Designing a minibinder for a Flavobacterium DUF6913 protein

The target is a DUF6913 domain-containing protein from Flavobacterium.

Target sequence, possibly a single domain: MRVVFQRKKALLADLVSKGIVEENIKIVVYKDKIDKKEAYTCPTFGIKNLNLKGEITENLLKDFIKEEFDLLISYYDIEKAMLMLVTQNSKAKFKVGFTSIDKRLNRVMIDTNVREHKVFVNELFKYLKNIKPNII

Starting binder: SIDGLRIKIVINEDDNSPALAFRAERERASRNPDYRRIYERVKSNLDKQESSSASSSDDSDPRIRI

Backbone model:
């Protein structure tokens, strides 16, 4: 028997525990391979969401990128082209990610990994409260 | 306030180790020229951004590691 840990659910729970209103959170999920038989509960994208010119073709993903949020969390610790493209093009007042990713993509980089979601959220909010109180 | 903070998240749900993910990513790039072109575009845009920032006198926006 195998328990599948869903990274997005853990991160969401931690953010809500810090006082974030769940309806103010939007998530898009990247997967290397999209299973056509699976019913995804969140907008999910992969490399095939590009046309021959390398443009993003999924309307939900395009809307996600264009809408300005206060904070963009790029929750990946391994460089992948589609993930970095979304981070680079997304409108957000503040961008946070991991130190293992090209330092130019994010304003703040947290030195941990995707398995340590509690560490990530705790360090992020410590920074927001102490260094950038105007964002909160 | 925290209750008004709007957050968007782009998340990788794949479960690869860094070494396996690096190999898989390079193999994928060799099979899909759009992938390589996108990666190079991202890096090129970052290079242009860094060059333009170097000509600016504004230091109010440093990149922070924590």

Every structure and binding outcome here is a computed prediction, and nothing has been measured.

1. Binder loop residue R63 lies against target R104 and hydrogen-bonds to the backbone of target R104 and N106. What does R63→F do? Predicted binding stays about level, and the start remains the working design. The ring settles on target T99 and M109, perhaps trading hydrogen bonds for nonpolar contact of similar value.

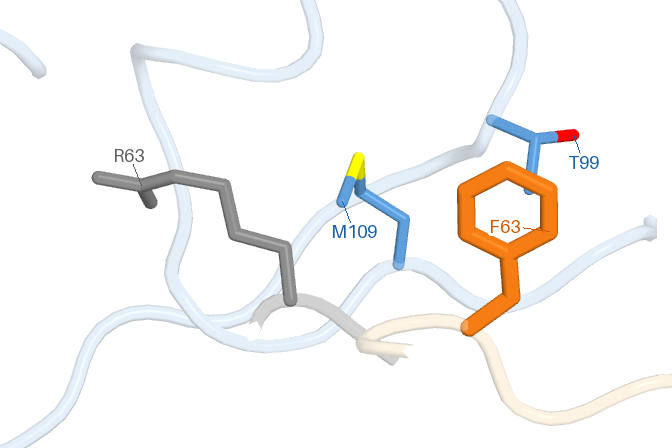
R63→F near target T99 and M109, with the old side chain overlaid in gray, the new one in orange and target residues in blue. Only one of the repeated predictions is pictured each time, with dashes for its possible hydrogen bonds; the text goes by what most predictions agree on, which may be fewer bonds.

2. Just beyond the binder's strand, E13 touches target R7 and V29 and hydrogen-bonds to the target backbone at R7, K8 and Y30. How does E13→G fare? It brings a predicted gain and enters the working design. Glycine keeps the backbone bond to target Y30 and adds one to K31. Several contacts with target R7 disappear, while binder N12 and N16 reach target K80 and I78, respectively. Glycine's flexibility may let the loop sit more comfortably.

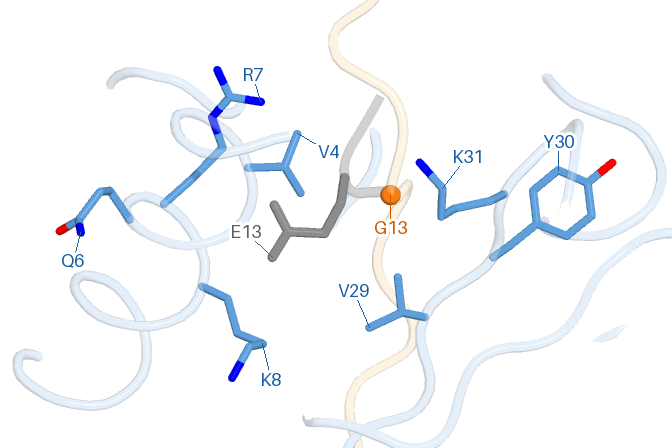
E13→G among target R7, K8, V29, Y30 and K31.

3. Binder R63 still touches target R104 and bonds to the backbone of target N106. What does R63→F do alongside G13? The prediction is essentially unchanged, and the change is dropped. Here the ring only grazes target M109, suggesting that neither side chain contributes much.

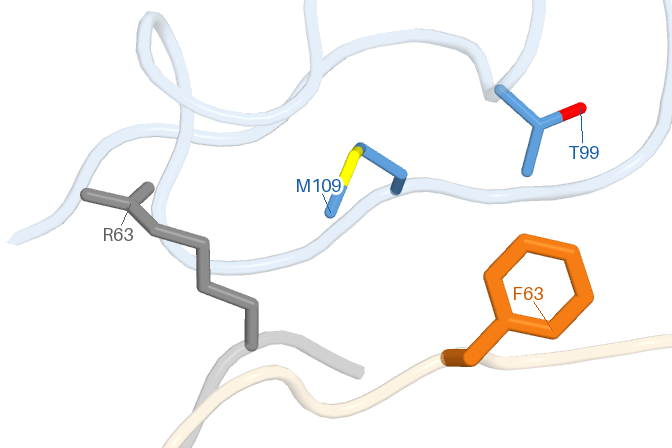
R63→F overlaid beside target T99 and M109.

4. In the binder's first helix, R28 forms a salt bridge with target D32. In the second, V42 touches target M84 and L85 and bonds through its backbone to target Q88, which binder N45 also touches. What follows from R28→F/V42→A/N45→D? The result is a predicted loss, so the working design stands. F28 rests against target D32 and I47, A42 retains only target L85, and D45 scarcely reaches target Q88. Losing the salt bridge or thinning the helix's contacts could be responsible, but the changes cannot be separated.

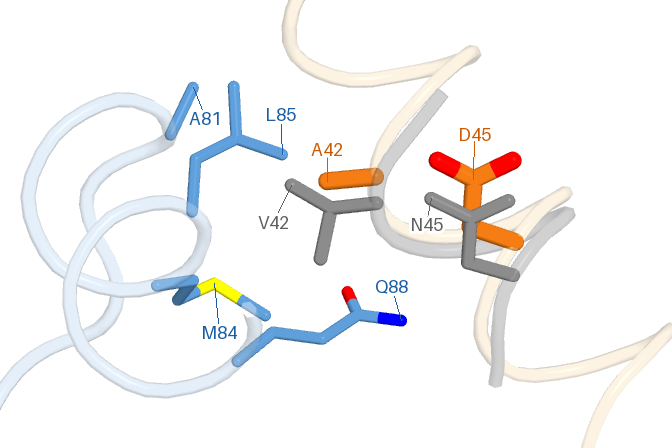
V42→A/N45→D with target A81, M84, L85 and Q88.

5. I38, in the binder's second helix, nestles against target I47, A81, M82 and L85. What is the effect of I38→A? A predicted gain makes this the working design. Alanine touches target L50, and binder Y35 picks up target M82. A smaller side chain may let the helix seat better on this nonpolar patch.

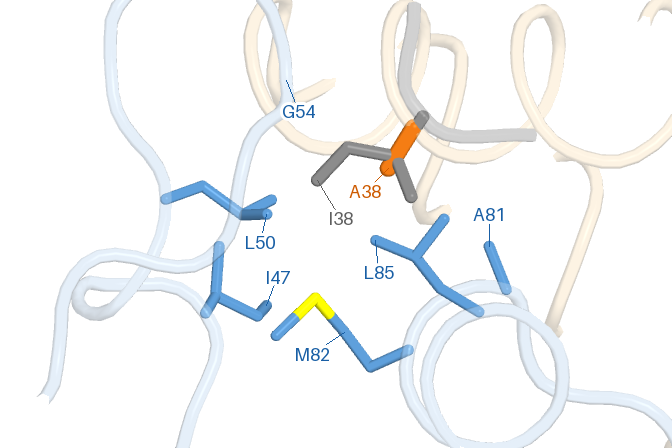
I38→A amid target I47, L50, A81, M82 and L85.

6. Binder loop residue S60 has no lasting contact with the target. Does S60→G matter? The design is predicted to bind much as before, and serine stays. Glycine also makes no stable contact, which probably explains the indifference.

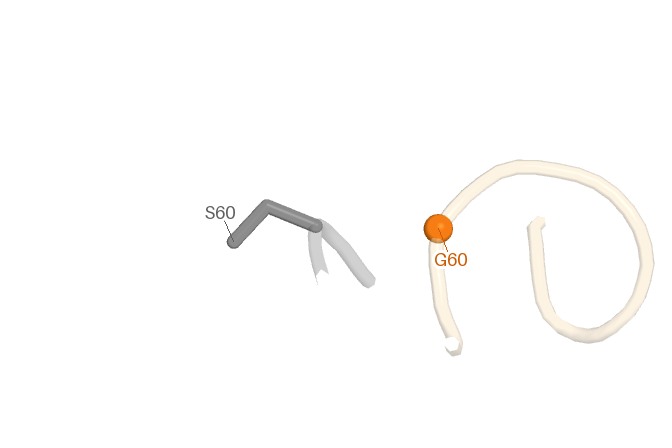
S60→G overlaid, with no target residue near enough to draw.

7. Binder strand residue V10 touches target V28, S74 and V86 and pairs with the backbone of target I73 and Y75. In the binder's second helix, D34 skims target L50, N51 and L52, and Y39 meets target A81. How does V10→A/D34→P/Y39→W turn out? All three are carried forward on a predicted gain. A10 keeps just the backbone pairing, P34 leans on target L52, and W39 spreads over target E79, K80, A81 and M84. Alanine might ease crowding, proline might steady the start of the helix, and tryptophan covers more surface, but this design isolates none of them.

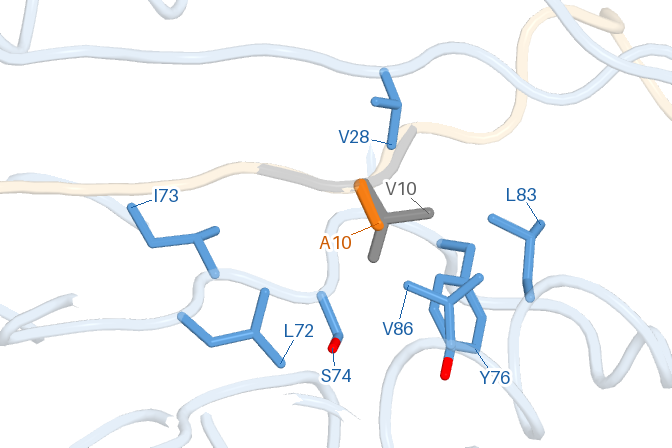
V10→A with target V28, I73, S74 and V86.

8. Binder strand residue K8 lies along target F64, F69 and L72 and hydrogen-bonds to the target backbone at F64, I65, E67 and K91. What happens with K8→Q? Predicted binding holds steady, and lysine is retained. Glutamine preserves the nonpolar contacts, the strand pairing and the bond to target F64, and adds a bond to target S90. A long polar side chain seems sufficient without the charge.

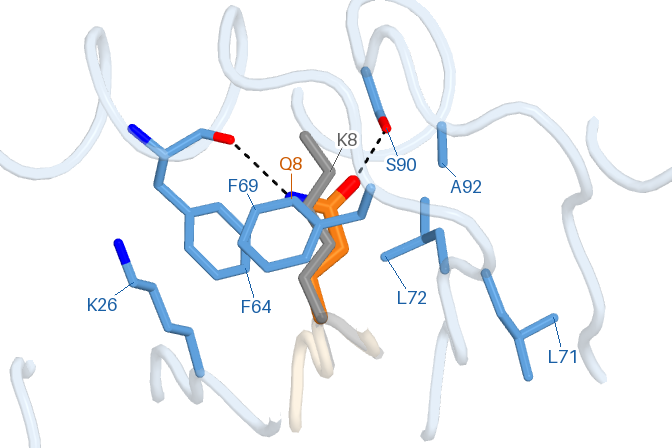
K8→Q beside target F64, F69, L72 and S90.

9. Near the binder's N-terminus, I2 touches target G19, I20 and I136, and L5 touches target I20, D70 and I135. Binder V42 sits against target A81, M84 and L85. What comes of I2→E/L5→A/V42→P? The predicted loss is large, and the changes are discarded. The binder shifts position, E2 and A5 keep only faint contacts, and P42 has no stable partner. Removing nonpolar anchors and placing proline within a helix are both plausible causes.

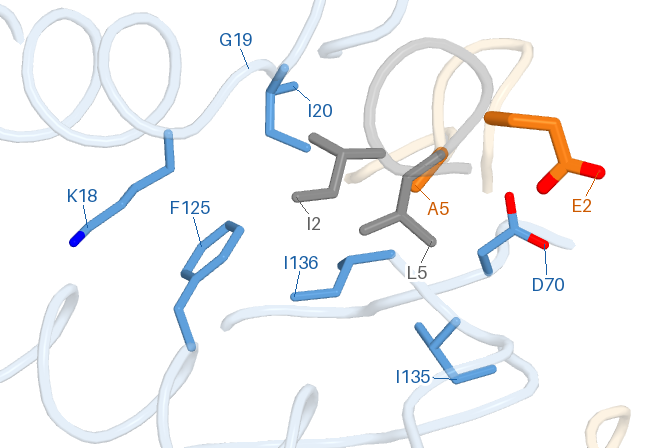
I2→E/L5→A near target G19, I20, D70, I135 and I136.

10. Binder S60 still lacks a consistent target partner. How does S60→G behave in the present working design? It is neutral in the prediction and is not kept. Glycine brushes target R107, probably too lightly to matter.

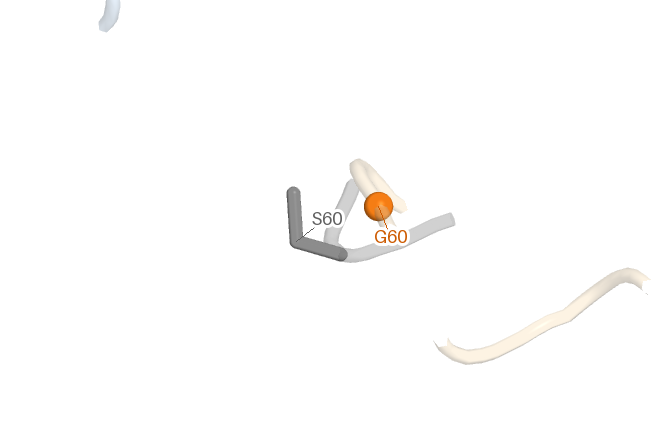
S60→G, with no target residue within drawing distance.

11. Binder W39 covers target E79, K80, A81 and M84. What does the reversal W39→Y do? There is no clear predicted gain or loss, so tryptophan stays. Tyrosine touches target A81 and M84 and hydrogen-bonds to target E79. Either aromatic residue appears to serve, which suggests that design 7 owes more to V10→A, D34→P or both.

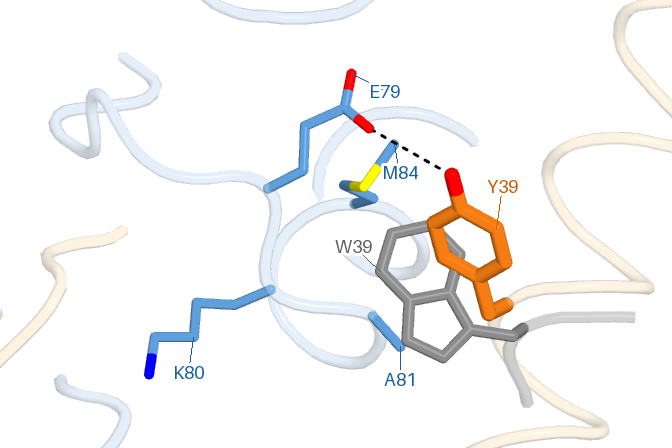
W39→Y against target E79, K80, A81 and M84.

12. Binder R63 bonds to the backbone of target R104 and N106 but also lies near the positive charge of target R107. Where does R63→P lead? The prediction hardly moves, and the working design is unchanged. Proline contacts target M109, and that contact, with less charge repulsion, may offset the missing hydrogen bonds.

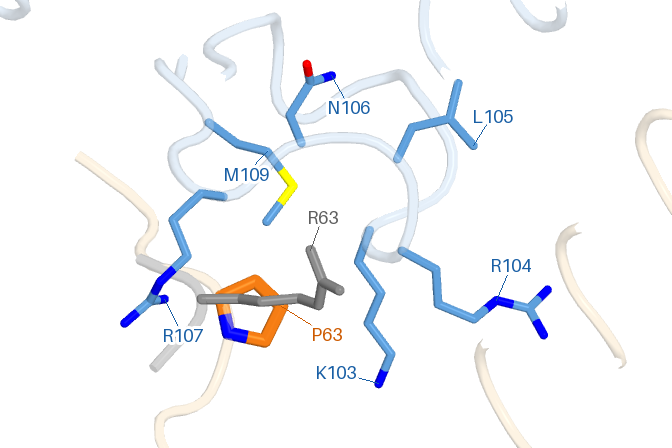
R63→P with target R104, N106, R107 and M109.

13. Binder loop residue D14 forms salt bridges with target K31 and K80 and bonds to the backbone of target D32, despite their like charges. What does D14→E bring? Predicted binding is comparable, and aspartate remains. Glutamate keeps the links to target K31 and D32, while binder E25 takes over the bridge to target K80, possibly evening out the exchange.

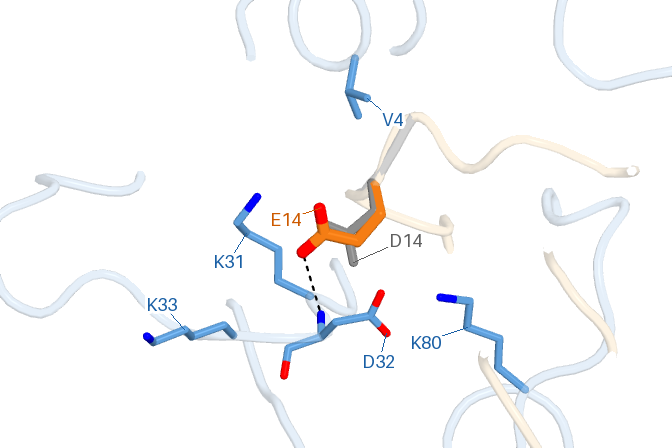
D14→E near target K31, D32 and K80.

14. Binder strand residue I11 touches target K8 and I27 and pairs with the backbone of target V28 and Y30. Binder R41 bonds to target K53 and E55, and the terminal I66 touches target V108, I110, E123 and Y127. How does I11→P/R41→Y/I66→V fare? It suffers a large predicted loss and is set aside. P11 barely reaches target Y30, Y41 rests on target L85, and V66 touches target I110 while pairing with the backbone of target M109 and D111. Proline lacks the amide hydrogen used in strand pairing, making it the likeliest cause, though the other changes also give up contacts.

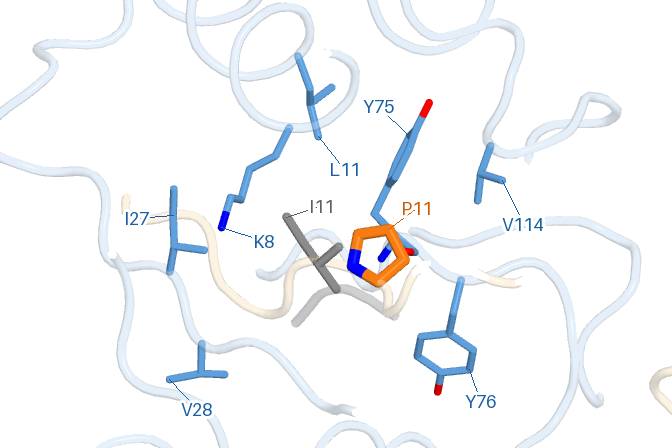
I11→P among target K8, I27, V28 and Y75.

15. Binder R63 retains its bonds to the target backbone at R104 and N106. What about R63→L? The design comes out about even in predicted binding, and arginine stays. Leucine meets target M109, while binder I66 slips off target V108 and Y127. Since phenylalanine and proline fare similarly, this position seems to ask little of its side chain.

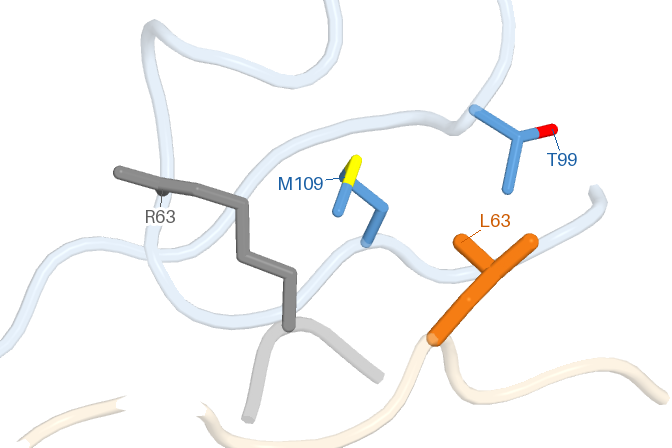
R63→L overlaid near target T99 and M109.

16. R37, in the binder's second helix, bonds to the backbone of target L52 and lies against target K53. What does the charge reversal R37→D do? It leaves predicted binding much the same and is not adopted. Aspartate only skirts target L52, K53 and G54, so arginine's contacts appear dispensable.

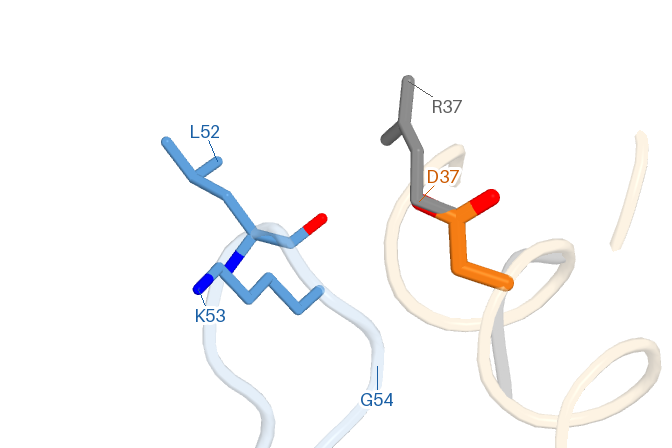
R37→D beside target L52, K53 and G54.

The best overall is design 7, which carries V10→A/E13→G/D34→P/I38→A/Y39→W. It shows a large predicted gain over the start, with a confidently modelled interface.

Final binder: SIDGLRIKIAINGDDNSPALAFRAERERASRNPPYRRAWERVKSNLDKQESSSASSSDDSDPRIRI

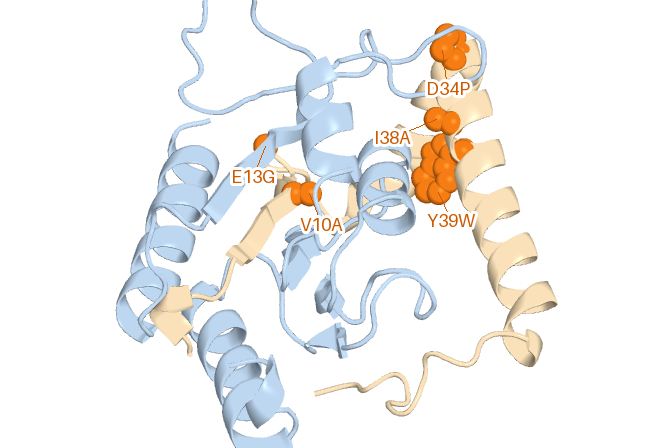
The whole complex, with the target in pale blue, the binder in pale orange and side chains that differ from the start as orange spheres.

The predictions favor a binder whose strand, from R6 to N12, pairs with the target backbone on both sides, along N24 to Y30 and D70 to Y75. The best design has nonpolar side chains at binder positions 7, 9 and 11, a long polar one at 8, and only alanine at 10. Glycine is preferred to glutamate at 13, and either acidic residue at 14 can meet target K31. At the ends of the chain, binder I2, L5, I64 and I66 cover largely nonpolar surfaces, although none is tested alone.

In the binder's second helix, the predictions favor alanine over isoleucine at 38 and accommodate proline at 34 and either tryptophan or tyrosine at 39. Binder positions 37, 60 and 63 tolerate the replacements tried without predicted benefit. V42 is worth keeping against target M84 and L85, since both designs that replace it show predicted losses. The losses also argue against proline at binder position 11 or 42, charged or shortened N-terminal anchors, and removal of the salt bridge from binder R28 to target D32, though each of these cautions rests on changes made in combination.